Recognition of a centrosomal protein by a helical minibinder

The target is a centrosomal protein, possibly a single domain of it: MADKTIDEMSDIETKVITLMELGELDDAVTDYIGLLQDAIIQYQGKLYSKNSEIMRLKSTLEKQKPVD

The starting binder has 93 residues: DSSDEENEIRKKRLKELRVKIIQLIRRGRVLLREYDEAVDEYLDVADNPDPDSEDEKIRLIIEVNNLGEELDENIAKMRSVLAEYRAIKALLS

Predicted structure:
Amino acid sequence: MADKTIDEMSDIETKVITLMELGELDDAVTDYIGLLQDAIIQYQGKLYSKNSEIMRLKSTLEKQKPVD
Amino acid sequence: DSSDEENEIRKKRLKELRVKIIQLIRRGRVLLREYDEAVDEYLDVADNPDPDSEDEKIRLIIEVNNLGEELDENIAKMRSVLAEYRAIKALLS
Repeated sequence: MADKTIDEMSDIETKVITLMELGELDDAVTDYIGLLQDAIIQYQGKLYSKNSEIMRLKSTLEKQKPVD
Repeated sequence: DSSDEENEIRKKRLKELRVKIIQLIRRGRVLLREYDEAVDEYLDVADNPDPDSEDEKIRLIIEVNNLGEELDENIAKMRSVLAEYRAIKALLS
């Protein structure tokens, strides 16, 4: 599942690098950024299913560190 | 004249920006794989009620948070490089 997403990113990376070498940078890079952001959102969605535990852990961290 | 010299500097800068974008794309892939692994490792222990797992959960959340920030920075850098690239191309056209 995650490996499939990373493989798709690798394919697009190769296309973007090829297009950059040909001088066709703009749209390829914009498409890559969009795919990277979509992947990050997917992982954030997975984390959100554990949001109560994550918030508890973050609160525990704040109690252990002074605020600068 | 100075116009020809300015255009050669601009073309050289475009080549630099292409190299920077390639480096940022490759770093983004590395960061995403690390993020995927950290998220998966956290999800494996997230529901474990054992108090002994608390330090591992905290370590993993710090790692996930740091990688998320590095990914955001990577994207911001790519957008900045792309904006400069577009501006220079407009001067050459």

The site is largely helical. It runs from target Ile6 and Glu13, through a nonpolar stretch that includes Val29, Tyr32, Leu36, Ile40 and Tyr43, to the charged Lys50 and Glu53. Two binder helices lie along it. Every structure and outcome here is a prediction, and none rests on a binding measurement. Each round mutates the best binder so far, called the reference.

Round 1. R29Q with L32Q is predicted to leave a weaker binder. In the first helix, Arg29 forms a salt bridge with target Glu13, which glutamine cannot keep, although it hydrogen-bonds to the backbone of target Met9. Gln32 brings an amide against target Leu36 and Ala39 and loses leucine's packing on Met9 and Tyr43. Either change could be costly.

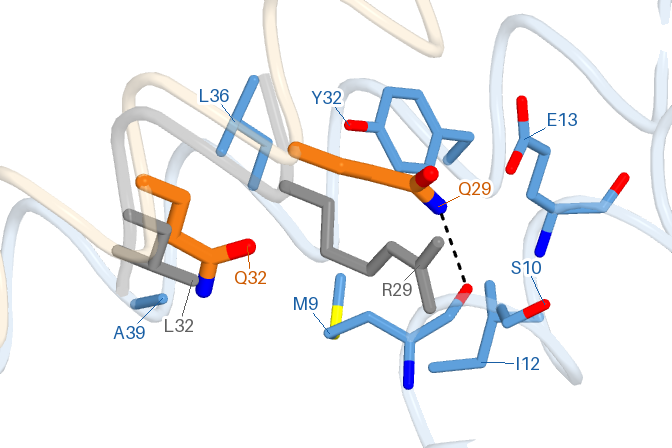
R29Q and L32Q near target Met9, Glu13 and Leu36, with old side chains gray, new ones orange and target residues blue. In every panel, a dashed line is a polar contact in that particular model; the description keeps to bonds found in a majority of the models.

Round 2. The predicted affinity with I25V is about the same. Valine, like isoleucine, rests on target Glu13, Val16 and Tyr32, so the missing methylene seems dispensable. The starting design remains the reference.

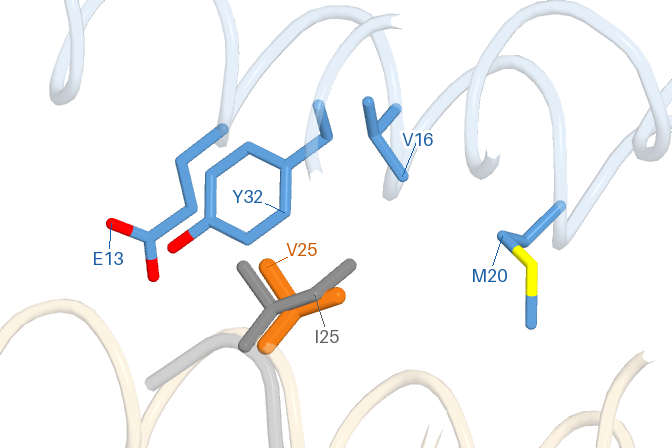
I25V beside target Glu13, Val16 and Tyr32.

Round 3. Were the binder to take on A46S and G68Y, the predicted result would be improved binding. Ala46 only packs against target Lys50, whereas serine adds hydrogen bonds to Lys50 and Glu53. In the second helix, Tyr68 reaches target Ile40, with which glycine makes no steady contact. Both may contribute, and the pair enters the reference.

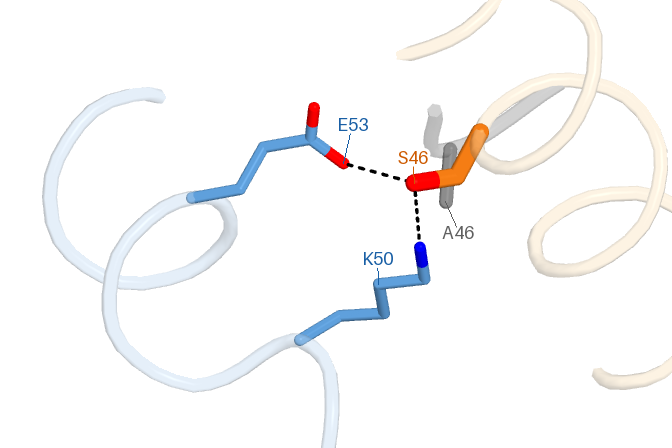
A46S beside target Lys50 and Glu53.

Round 4. Y42V, S46Y and I61E together yield a binder predicted to be weaker. Tyr42 spans target Leu47, Lys50, Ile54 and Leu57 and hydrogen-bonds to Glu53, while valine reaches only Leu47. Tyr46 gains packing on target Ile54 but gives up serine's hydrogen bonds. Glu61 abandons isoleucine's contacts with target Ile54 and Lys58. This end of the interface apparently loses both nonpolar cover and polar pairing.

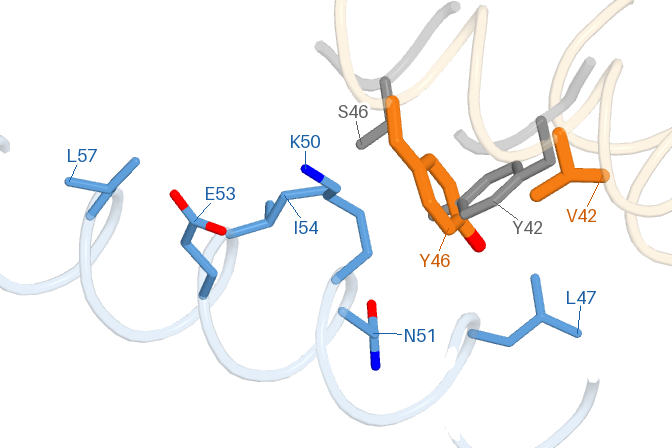
Y42V and S46Y near target Leu47, Lys50, Glu53 and Ile54.

Round 5. For R29Y with L43E, predicted affinity is compromised. Tyr29 lies over target Met9, Ser10 and Glu13 but has no charge to pair with the glutamate. Glu43 gains a salt bridge to target Lys46 while losing leucine's packing on Lys50. The new ion pair seemingly fails to repay these losses.

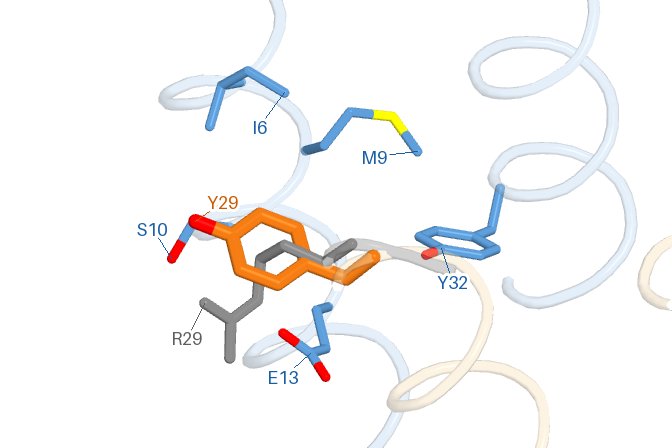
R29Y beside target Met9, Ser10 and Glu13.

Round 6. Adopting I25K would bring a large predicted loss of binding. Of isoleucine's target partners, Glu13, Val16 and Tyr32, lysine keeps only Tyr32, and it forms no salt bridge with Glu13. Since valine is tolerated here, the likely fault is an unpaired charge in a position suited to hydrocarbon.

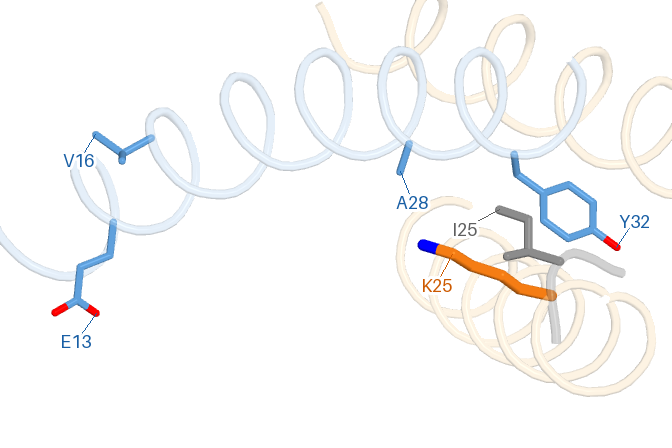
I25K near target Glu13, Val16 and Tyr32.

Round 7. I25M, L32F and D36A are predicted to make a stronger binder. Met25 preserves isoleucine's contacts and extends to target Ile12. Phe32 keeps leucine's hold on target Leu36, Ala39 and Tyr43 and also reaches Ala2, Thr5 and Ile6. Ala36 forfeits a hydrogen bond to target Tyr43 but removes a negative charge close to target Asp3. Broader packing and less repulsion are both plausible causes, and all three mutations are carried forward.

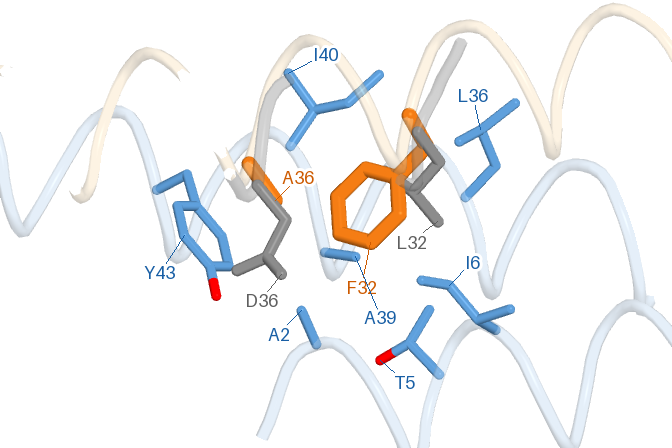
L32F and D36A among target Ala2, Ile6, Leu36 and Tyr43.

Round 8. With R18Q and R86Q, predicted affinity improves. Gln18 retains arginine's packing on target Met20 and Leu25 and adds a hydrogen bond to the Met20 backbone. Position 86, in the second helix, exchanges a hydrogen bond to target Thr30 for one to Asp26. Binder Lys89 also engages target Gly23 and Asp26. Shorter neutral side chains may fit better around this target loop, and both join the reference.

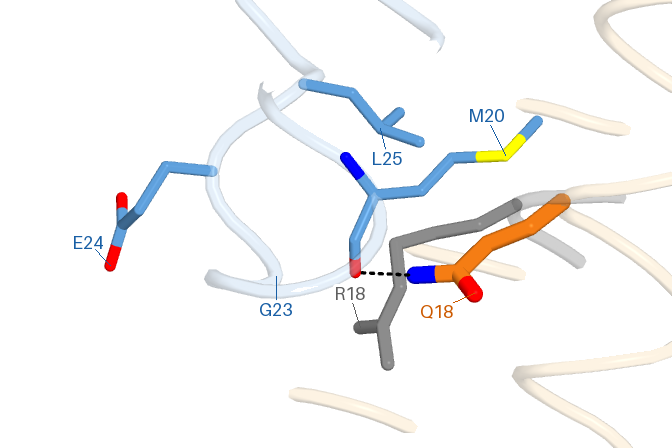
R18Q beside target Met20 and Leu25.

Round 9. If the binder took on R26K, no appreciable change in binding would be expected. Either side chain only grazes target Glu13, Ile17 and Tyr32, and the positive charge is conserved. The reference keeps its arginine.

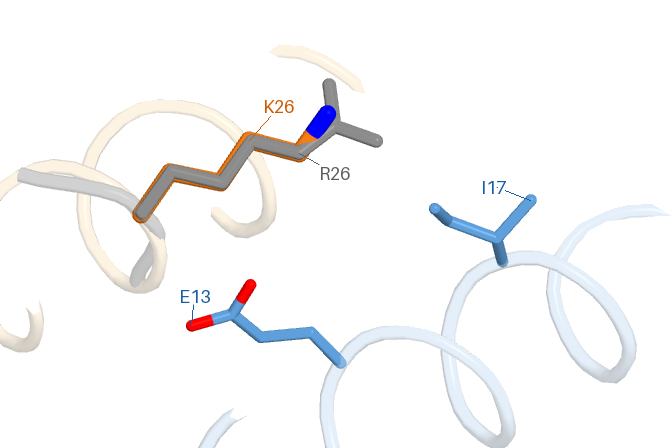
R26K near target Glu13 and Ile17.

Round 10. Y35I with I58V weakens the binder in the prediction. Tyr35 packs against target Ile40 and Tyr43 and hydrogen-bonds to Gln44, whereas isoleucine retains only Ile40. Val58 still meets target Leu57 and Leu61, as isoleucine does. The contacts therefore point toward the missing ring, though the mutations are not tested separately.

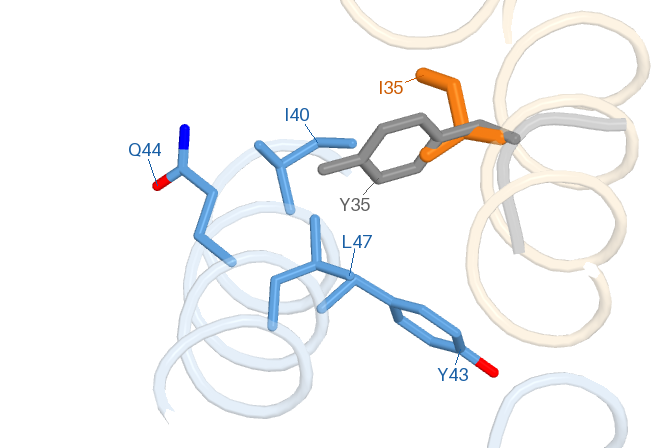
Y35I beside target Ile40, Tyr43 and Gln44.

Round 11. Predicted affinity is essentially unaltered by R79K. Lysine keeps arginine's packing on target Ile33 and drops its hydrogen bond to Gln37, which suggests that this bond contributes little. The reference is unchanged.

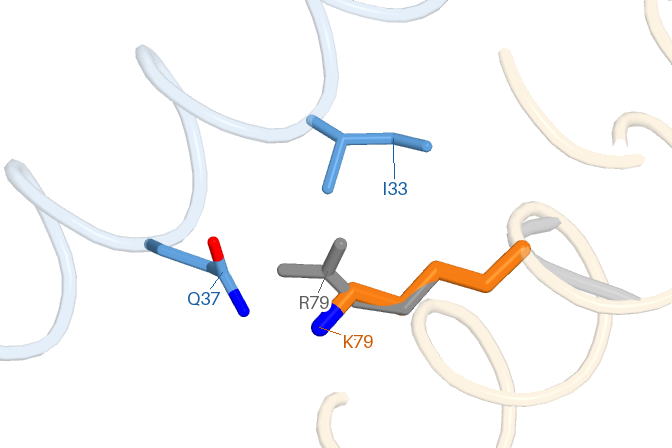
R79K beside target Ile33 and Gln37.

Round 12. Were R29E and Y68R introduced, a loss of binding would be predicted. Glu29 replaces the salt bridge to target Glu13 with a like-charge encounter. Binder Arg26 now pairs with Glu13, apparently without making up the deficit. Arg68 still touches target Ile40 and hydrogen-bonds to Gln44, where tyrosine offers an aromatic surface to both.

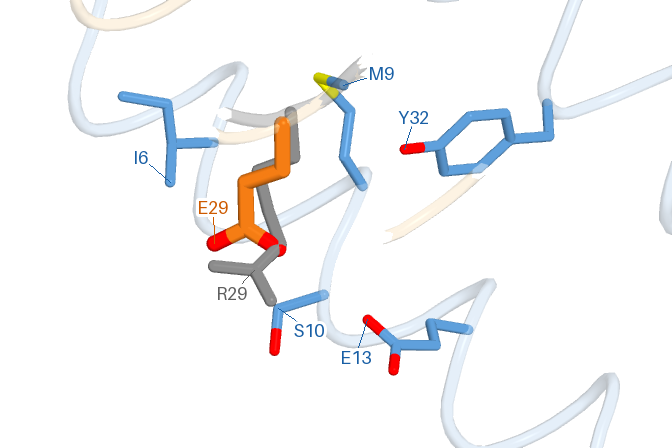
R29E near target Ile6, Met9 and Glu13.

Round 13. G28D and R29I leave a binder expected to be weaker. Gly28 scarcely meets the target, while aspartate presses a carboxylate against target Tyr32 and Leu36, probably a poor setting for a charge. Ile29 keeps target Met9 but loses Ile6, Ser10 and Glu13. Binder Arg26 again takes up the salt bridge. Every replacement of Arg29 accompanies a predicted decline, although none is made alone.

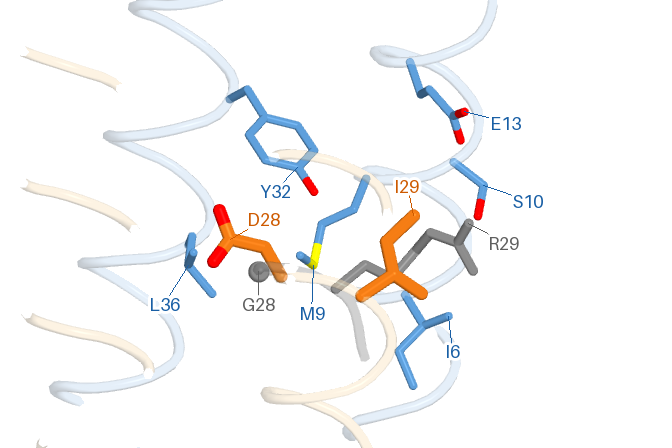
G28D and R29I near target Met9, Glu13, Tyr32 and Leu36.

Round 14. The combination of A36L, D47N and Y85F has a lower predicted affinity. Leu36 extends from target Tyr43 to Ala2 and Ile6, while binder Phe32 loses Ala2, perhaps through crowding. Asn47 turns a salt bridge with target Lys50 into a neutral hydrogen bond. Phe85 stays on target Leu25 but loses tyrosine's contact with Asp26 and its hydrogen bond to the Gly23 backbone. The cost cannot be apportioned.

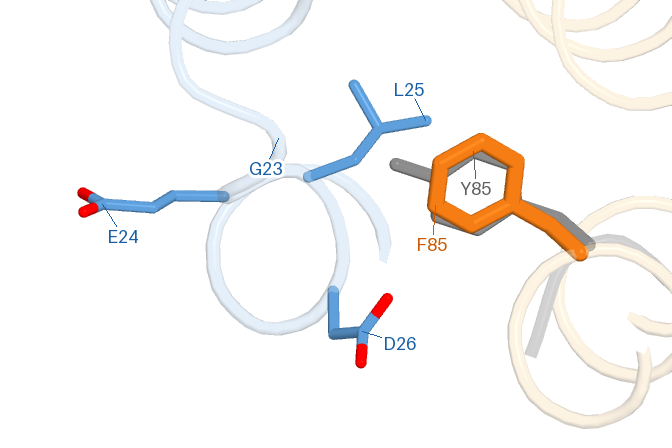
Y85F beside target Gly23, Leu25 and Asp26.

Round 15. Taking on L82D would improve predicted binding. Both leucine and aspartate touch target Val29, and the carboxylate finds no evident partner. Elsewhere, binder Met25 gains target Val29, binder Ile75 gains target Ile33, and binder Gln86 hydrogen-bonds to the backbone of target Asp26, while some other packing is lost. A small repositioning may be responsible, but the local contacts do not explain the gain. This design becomes the reference.

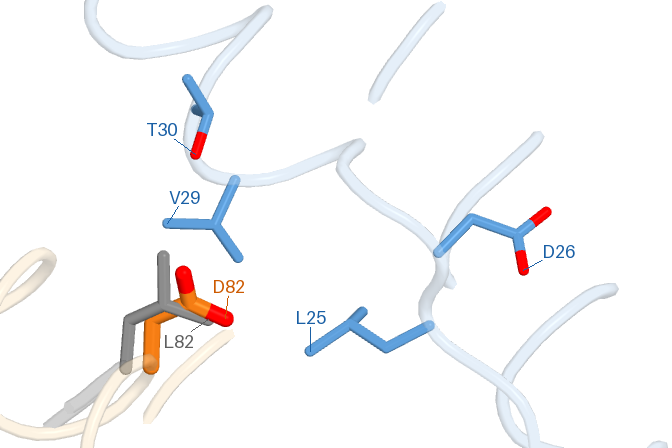
L82D near target Leu25, Asp26 and Val29.

Round 16. Y35A with Y85L is predicted to give a weaker binder. Ala35 has no steady target contact, where tyrosine covers Ile40 and Tyr43. Leu85 keeps tyrosine's contact with target Leu25, but binder Lys89 loses its bond to the target Gly23 backbone. The result agrees with rounds 10 and 14, which each remove one of these rings alongside other mutations.

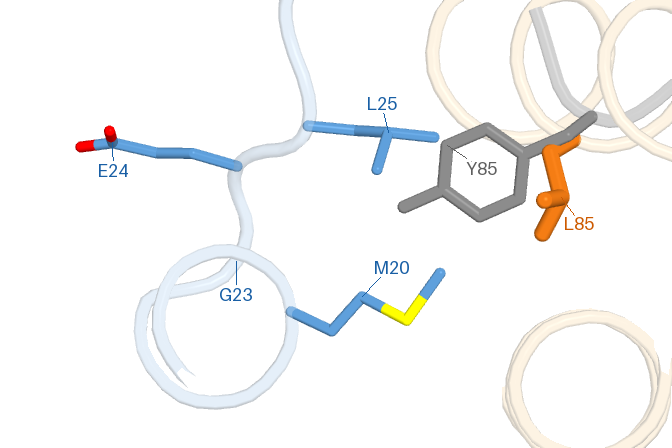
Y85L near target Gly23 and Leu25.

The best design is that of round 15, which carries R18Q, I25M, L32F, D36A, A46S, G68Y, L82D and R86Q and is predicted to bind far better than the start: DSSDEENEIRKKRLKELQVKIIQLMRRGRVLFREYAEAVDEYLDVSDNPDPDSEDEKIRLIIEVNNLYEELDENIAKMRSVDAEYQAIKALLS

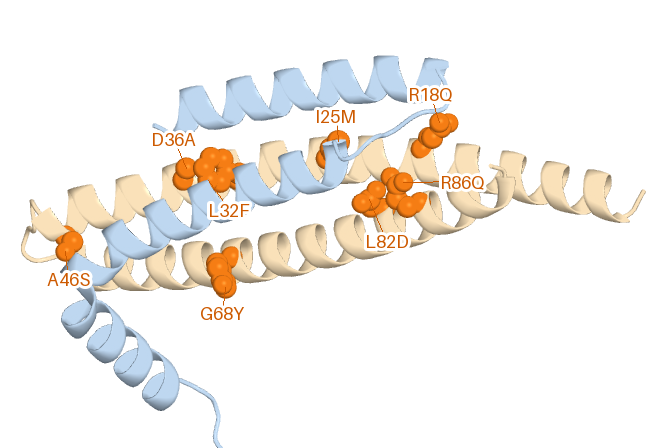
The final complex, with the target pale blue, the binder pale orange and side chains that differ from the start as orange spheres.

The predictions favor a long nonpolar face with well-placed polar groups along its edges. Binder position 25 needs a hydrophobic side chain against target Val16 and Tyr32. The favored designs place Phe32 between target Ile6 and Leu36, with a small neutral residue at 36 beside it. They set Tyr35 and Tyr68 on target Ile40, Tyr42 and Ile61 on target Ile54, and Tyr85 on target Leu25.

Among polar contacts, the predictions favor binder Arg29 opposite target Glu13, Ser46 and Asp47 at target Lys50, and Gln18 and Gln86 near the target backbone at Met20 and Asp26. Asp82 is preferred to leucine for unclear reasons, while positions 26 and 79 accept arginine or lysine. The clearest thing to avoid is lysine at 25. Replacing Arg29, placing polar groups at 28 or 32, and trimming the interface tyrosines also appear unfavorable, though that evidence comes from combined mutations.